Researcher: How does a nanobody grip a surface that mixes greasy helical side chains, a strand's backbone and a polar loop? That is the problem at this site on the addiction module toxin RelE, from unclassified Nitrosopumilales.

Target: MRIPVNGTPEFAELYQSLSKNDKLYKELDALLEALAENPQLGDLISFEKIPRSLEKKYPDLDNLLRAEVNRNWRLLYTLVGWPENKTVYVLMAMPHKEYDQLFGY

Starting nanobody: EVQLVESGGGLVQAGESLRLSCAASGSDGEFHYQGWYRQPPGKQREGVAAILGSSVKAYAESVKGRFAISKANAKNTVYLQMNSLRPEDTAVYYCKVKDDLGDYWGQGTQVTVSS

Here is the predicted structure of the unmutated complex.
Amino acid sequence: MRIPVNGTPEFAELYQSLSKNDKLYKELDALLEALAENPQLGDLISFEKIPRSLEKKYPDLDNLLRAEVNRNWRLLYTLVGWPENKTVYVLMAMPHKEYDQLFGY
Amino acid sequence: EVQLVESGGGLVQAGESLRLSCAASGSDGEFHYQGWYRQPPGKQREGVAAILGSSVKAYAESVKGRFAISKANAKNTVYLQMNSLRPEDTAVYYCKVKDDLGDYWGQGTQVTVSS
Repeated sequence: MRIPVNGTPEFAELYQSLSKNDKLYKELDALLEALAENPQLGDLISFEKIPRSLEKKYPDLDNLLRAEVNRNWRLLYTLVGWPENKTVYVLMAMPHKEYDQLFGY
Repeated sequence: EVQLVESGGGLVQAGESLRLSCAASGSDGEFHYQGWYRQPPGKQREGVAAILGSSVKAYAESVKGRFAISKANAKNTVYLQMNSLRPEDTAVYYCKVKDDLGDYWGQGTQVTVSS
């Protein structure tokens, strides 16, 4: 069963910056298709680990998941309207170093 | 050589709807980005809505739930349905598409929403 996948303007900027011949584009596109089929394939991030900067940026955020695009890139998303009106909402994708800085690792 | 023709703008009252169209010509391939930007008076151009690849849609927070982006691949056309328009939606709206060869912009269409 396919689930709608939507994105933020930030995610759209990243996506439009890529050539469809880039390996990152292909891997990202494949992950987005996988999320449409299985929205819970990512890892749930516990409440205490959600950075305040994300909570300020997305004040209605009540869950946060991460998935790996590849070894070097992470995708952050949230599940909206669960369980009745399920939607995957992609917040951002970033290199793992930026992810580590965001989460304080 | 890709050329974009925008249409559907105009003057409407708050609460009304408009549908923008952006028809592309001169391309044999698919676009991996199709979207709309707008430039309100005295402000910087900002992203409004986009279709990413085949089906992923993105919206600016200010238009979520009111605007809907769609495309008709057979016509090489992207649409922006704008419902529940507000005076702050007043702007020049620009179509943008991207393929492997480059970015392409429309000339812009004025949308004016009076209170």

Modeller: It has to cover nonpolar patches while giving buried polar groups partners. The structures and outcomes here are all model predictions, untested by experiment. Numbering runs sequentially along each chain, without an antibody scheme, and the parent is the best design so far.

Researcher: Take K98G with D100E, in the binder's CDR3. Lys98 rests against target Gln16, while Asp100 hydrogen-bonds to the target loop at Ser19, Lys20 and Asn21. Would the pair likely compromise the hold?

Modeller: Yes, likely, and no reliable pose emerges. Glycine removes a packing surface and glutamate may overreach the loop, but either could be responsible.

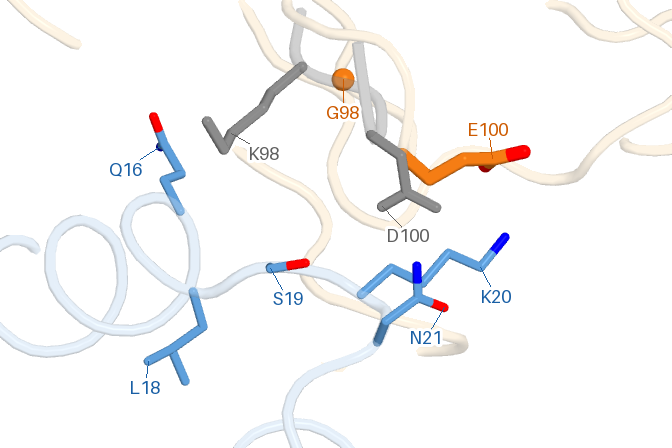
K98G and D100E near target Gln16 and Ser19 to Asn21, with old side chains gray, new ones orange and target residues blue. In every panel, a dashed line is a polar contact in that particular model; only those that persist from model to model count as bonds in the text.

Researcher: Binder Lys96, also in CDR3, hydrogen-bonds to target Gln16. Is binding better or worse after K96H?

Modeller: Neither, it should be similar, so the parent stays. His96 makes no lasting contact, but binder Tyr37 picks up a hydrogen bond to Gln16, perhaps compensating.

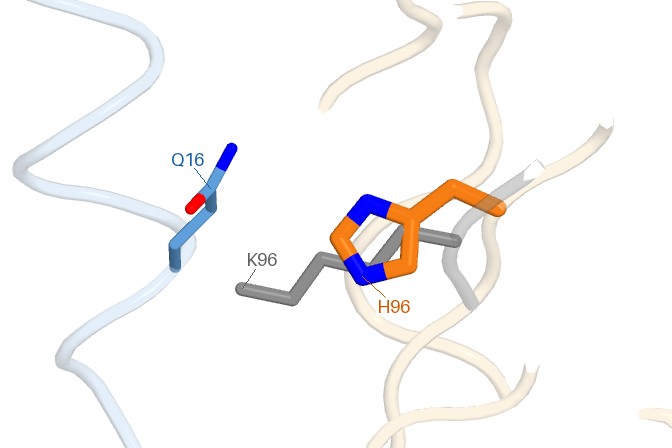
K96H beside target Gln16.

Researcher: In CDR2, binder Ala58 lies against target Gly7. Could A58T weaken the interaction?

Modeller: Unlikely; it should stay similar. Threonine hydrogen-bonds to the Gly7 backbone and touches target Ala12, and binder Ser54 bonds to target Asp29. The cost of taking a hydroxyl out of water may cancel these gains. Alanine stays.

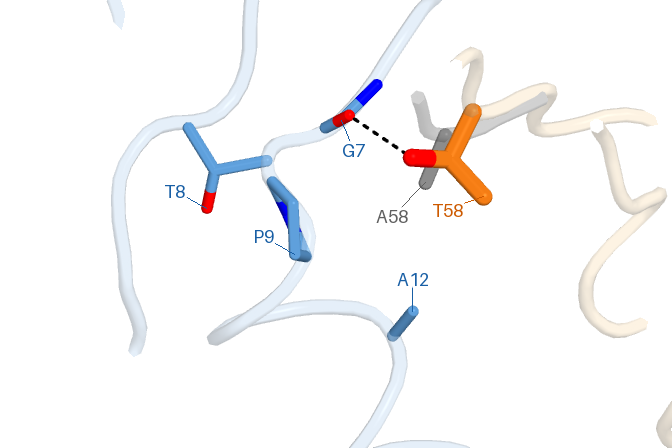
A58T near target Gly7, Pro9 and Ala12.

Researcher: Binder Lys57 pairs backbone to backbone with target Gly7. With K57V as the only difference, would binding remain the same?

Modeller: Yes, about the same in the prediction, and it is not adopted. Valine preserves the pairing, which uses no side-chain atoms. Binder Asp100 loses its hydrogen bonds to the target loop, without an evident penalty.

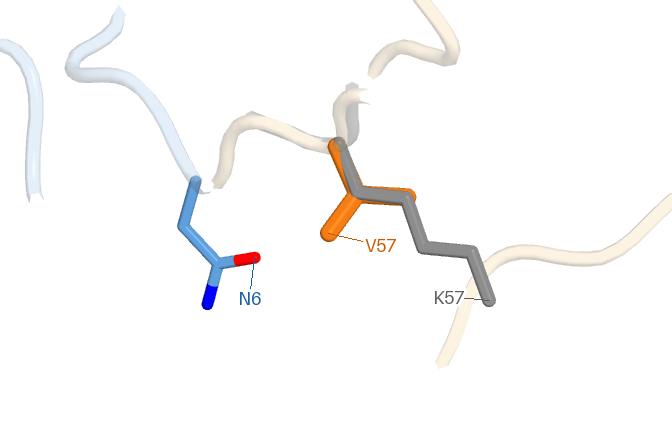
K57V beside target Asn6.

Researcher: A58L replaces the binder alanine that touches target Gly7. Stronger or weaker?

Modeller: Weaker, the model predicts, with no dependable pose. Leucine may reach too far for a space that accommodates threonine.

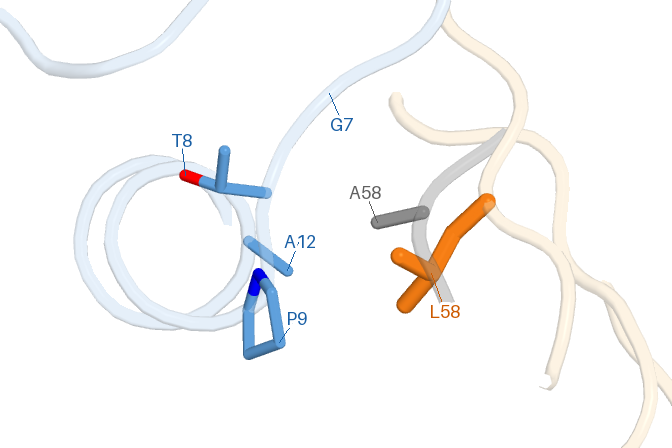
A58L near target Gly7, Pro9 and Ala12.

Researcher: Binder Ser54 grazes target Glu33, and Lys98 leans on target Gln16. Where does S54K with K98H belong: stronger binder, weaker binder or no change?

Modeller: Stronger binder, as predicted, and it becomes the parent. His98 still packs on Gln16 and adds a hydrogen bond to its backbone, while Lys54 finds no stable partner. Binder His32 gains contact with target Tyr15, though Asp100 releases target Asn21. The histidine's bond is a plausible cause, but neither substitution is isolated.

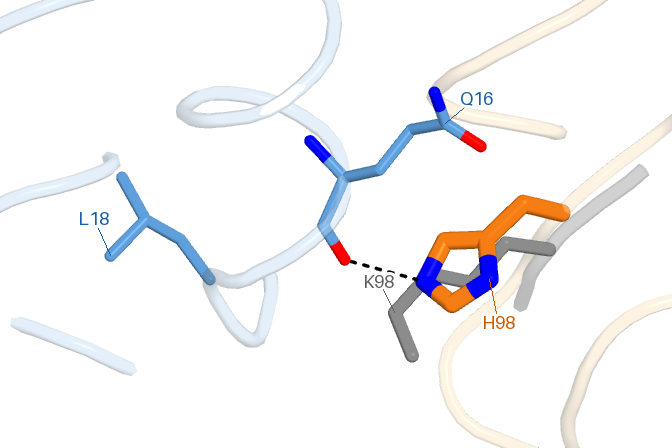
K98H near target Gln16 and Leu18.

Researcher: In CDR1, binder Tyr33 packs against target Gln16. Would Y33Q loosen the hold?

Modeller: Yes, probably, and the pose becomes uncertain. A flexible amide presumably cannot replace the broad, flat face of the ring.

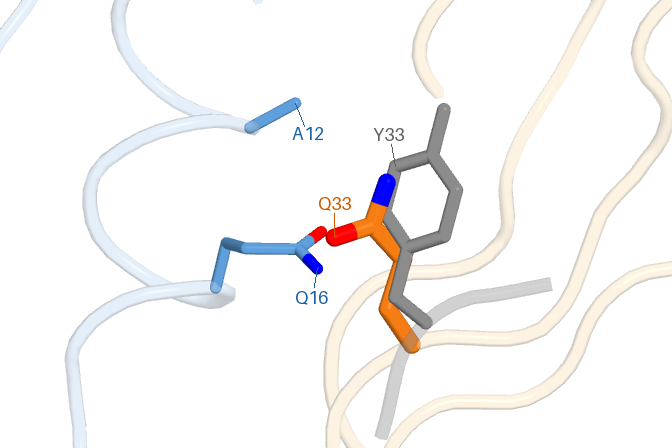
Y33Q near target Ala12 and Gln16.

Researcher: Binder Val56 nestles against target Val5, Asn6 and Leu32, and Tyr59 brushes target Gly7 and Pro9. Better or worse after V56I with Y59W?

Modeller: Much worse, apparently, with no trustworthy pose. Both add bulk, which could crowd CDR2 against the target strand, but the blame cannot be divided.

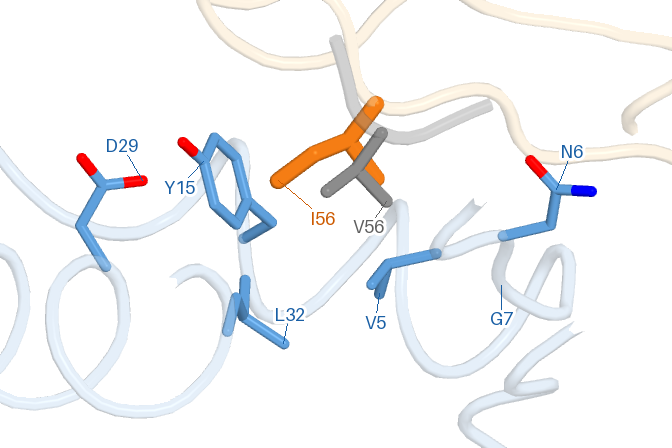
V56I near target Val5, Asn6 and Leu32.

Researcher: Binder Gly53 just reaches target Tyr15 and Tyr25, while Asp103 in CDR3 has no regular partner. Could G53S with D103Y weaken the interaction?

Modeller: Yes, it likely weakens it greatly, and the model settles on no pose. Serine may crowd the tyrosines or strain CDR2, though Tyr103 could also contribute.

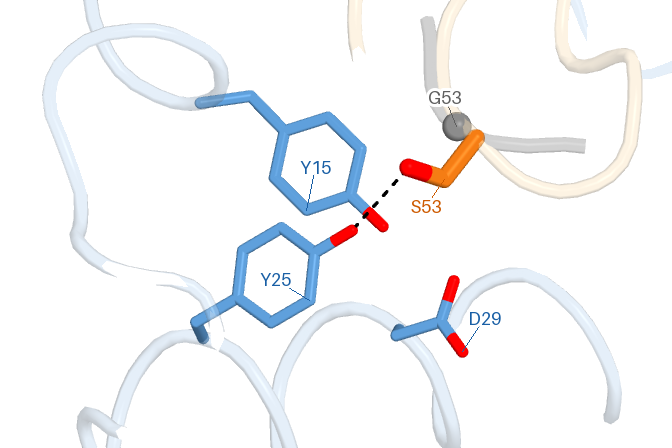
G53S near target Tyr15, Tyr25 and Asp29.

Researcher: If G53Y alone replaces that binder glycine beside the target tyrosines, does binding remain the same?

Modeller: No, it is predicted to fall sharply, without a reliable pose. There may be no room for a ring, or the loop may need a backbone shape that glycine adopts most easily.

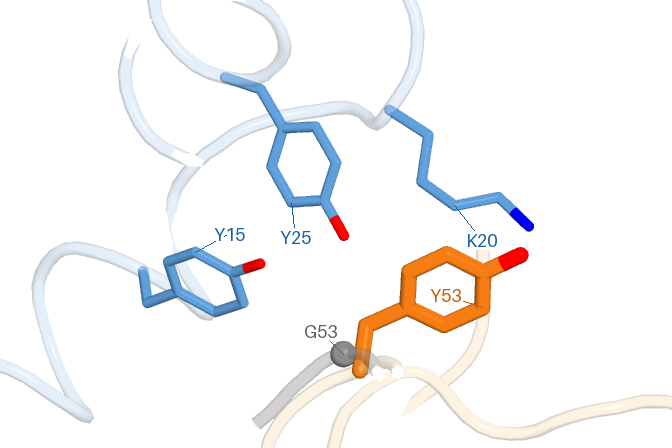
G53Y near target Tyr15, Lys20 and Tyr25.

Researcher: In CDR1, the backbone of binder Glu30 hydrogen-bonds to target Lys20, which Phe31 only skims. Is E30Q with F31L stronger or weaker?

Modeller: Weaker in the prediction, with an unresolved pose. Losing a negative charge near Lys20 could matter, as could losing a ring that may support CDR1. The pair leaves this open.

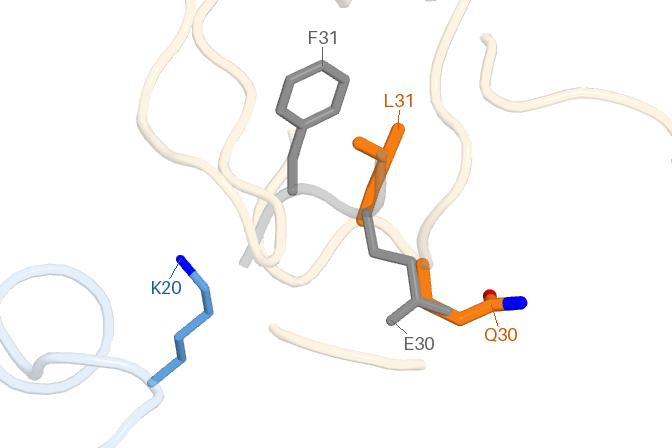
E30Q and F31L beside target Lys20.

Researcher: Y33K replaces the binder ring lying on target Gln16. Stronger binder, weaker binder or no change?

Modeller: A far weaker binder is expected, again without a convincing pose. Like glutamine, lysine lacks the flat surface, and it may also bury an unpaired charge.

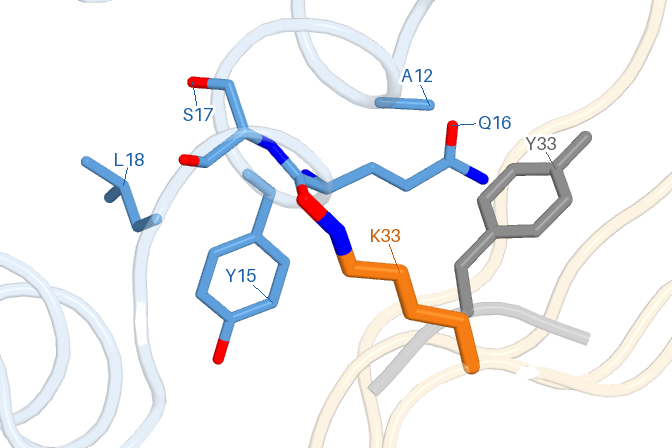
Y33K near target Ala12, Tyr15 and Gln16.

Researcher: In this parent, binder Ala58 sits only loosely against target Gly7, Thr8 and Ala12. Would A58V compromise the hold?

Modeller: Unlikely; it would probably tighten considerably, and this becomes the parent. Val58 packs against all of those residues and target Pro9. Binder His32 also exchanges its contact with target Tyr15 for a bond to the Lys20 backbone. Valine seems to fill a shallow hollow without leucine's reach or threonine's hydroxyl, although those were made in an earlier parent.

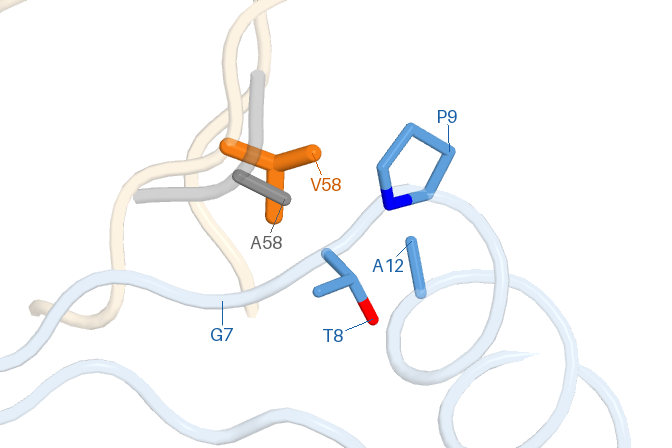
A58V near target Gly7, Thr8, Pro9 and Ala12.

Researcher: Binder Lys57 now pairs with the backbone of target Val5 and Gly7. Better or worse after K57L?

Modeller: Worse, apparently. The pairing survives, while binder His32 loses its bond to the target Lys20 backbone. The local contacts do not explain the decline.

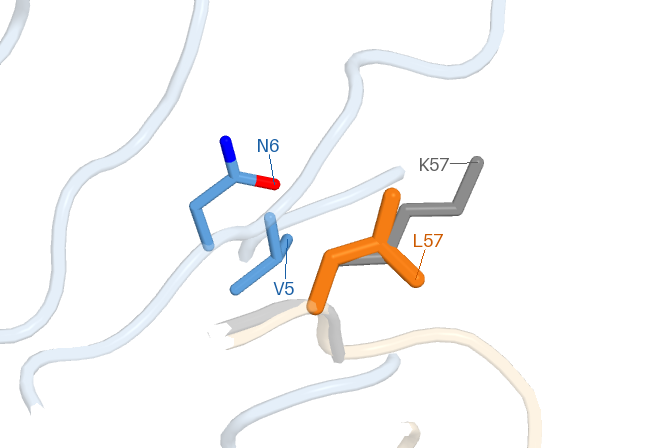
K57L beside target Val5 and Asn6.

Researcher: Could K57Y, at that same backbone pairing, weaken the interaction?

Modeller: Yes, it likely does, though the pairing again holds and the contacts offer no explanation. Since valine was neutral earlier, lysine's charge alone is an unconvincing reason.

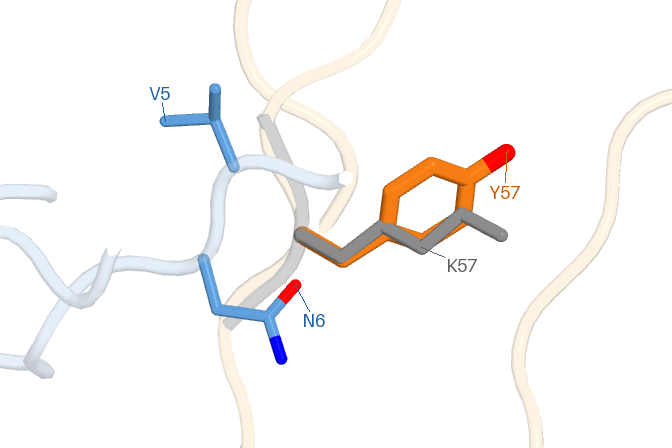
K57Y beside target Val5 and Asn6.

Researcher: Binder His32 hydrogen-bonds to the backbone of target Leu18 and Lys20, and packs against Lys20 and Tyr25. With only H32Y changed, would binding remain the same?

Modeller: No, it should increase, giving a new parent. Tyr32 keeps the packing and the Leu18 bond, and the backbone of binder Gly53 bonds to target Tyr15. Yet the Lys20 bond goes, binder His98 leaves target Gln16, and Asp100 loses its bond to target Ser19. More nonpolar contact may outweigh those losses.

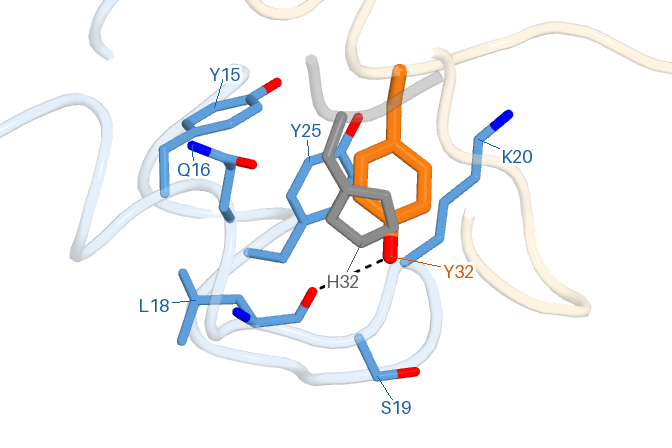
H32Y near target Leu18, Lys20 and Tyr25.

Researcher: Y32V replaces that binder tyrosine, with its bond to target Leu18 and its packing on Lys20 and Tyr25. Stronger or weaker?

Modeller: Stronger, by prediction, and it is carried forward. Val32 gives up the hydrogen bond but packs against target Tyr15, Ser19, Lys20 and Tyr25. Binder Asp28 and Lys54 form salt bridges with target Lys20 and Asp29, respectively, and His98 regains the Gln16 backbone, while Gly53 loses its bond. Nonpolar fit thus seems to matter more here than hydrogen bonding, and a compact side chain may let the neighbours settle closer.

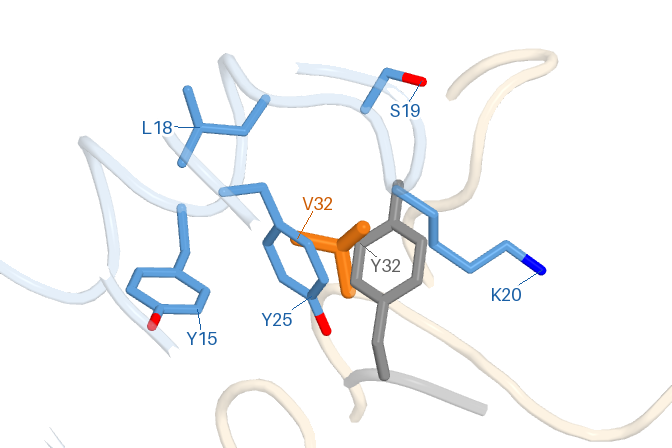
Y32V near target Tyr15, Ser19, Lys20 and Tyr25.

Researcher: Binder Gly53 still lightly touches target Tyr15 and Tyr25. Is G53K a stronger binder, a weaker binder or no change?

Modeller: A much weaker binder, the model suggests. Lys53 forms a salt bridge with target Asp29, and new contacts appear elsewhere. However, binder Val32 loses target Ser19 and Tyr25, and the Asp28 bridge breaks. A side chain here probably shifts the binder out of its fit, consistent with the other replacements of this glycine.

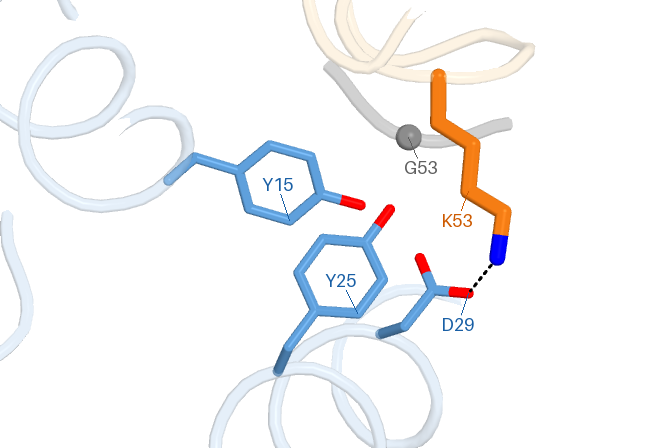
G53K near target Tyr15, Tyr25 and Asp29.

Researcher: Binder Val56 packs against target Val5, Asn6 and Leu32. Would V56Q compromise the hold?

Modeller: Yes, likely severely, and no credible pose remains. A longer, polar side chain presumably fits this largely greasy patch poorly.

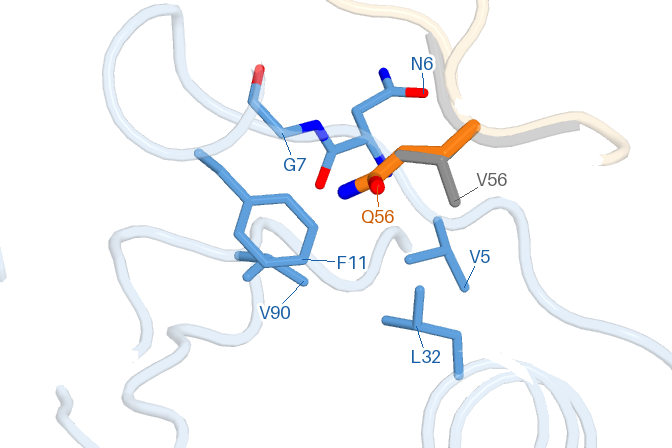
V56Q, laid onto the parent's pose, near target Val5, Asn6, Phe11 and Leu32.

Researcher: Which design comes out best overall?

Modeller: The one carrying H32V, S54K, A58V and K98H. It has a confidently modelled interface and is predicted to bind far better than the start.

Final nanobody: EVQLVESGGGLVQAGESLRLSCAASGSDGEFVYQGWYRQPPGKQREGVAAILGKSVKVYAESVKGRFAISKANAKNTVYLQMNSLRPEDTAVYYCKVHDDLGDYWGQGTQVTVSS

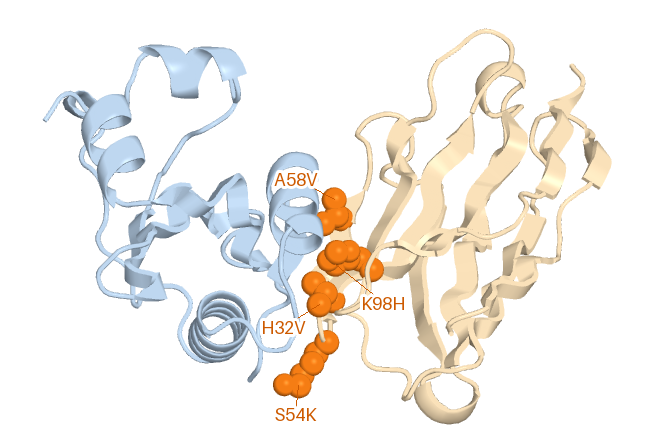
The whole final complex, with the target pale blue, the binder pale orange and the side chains that differ from the start as orange spheres.

Researcher: What does this target want from a binder?

Modeller: The predictions favor compact nonpolar side chains: binder Val58 over target Gly7 to Pro9 and Ala12, Val56 against Val5 and Leu32, and Val32 by Tyr15 and Tyr25. Binder Leu52, never varied, covers target Phe11, Ala12 and Tyr15. They also favor glycine at binder position 53, a ring at 33 against target Gln16, and backbone pairing at 57, where nothing tried improves on lysine.

Polar partners complete the modelled interface: binder Tyr37, Lys96 and His98 at target Gln16, Asp100 at the Ser19 to Asn21 loop, and Lys64 at Tyr89. Binder Asp28 and Lys54 offer opposite charges to target Lys20 and Asp29.

The predictions argue against side chains at 53, flexible polar replacements at 33 or 56, leucine at 58, and leucine or tyrosine at 57. An added hydrogen bond or salt bridge is not expected to help if it costs the close fit around it.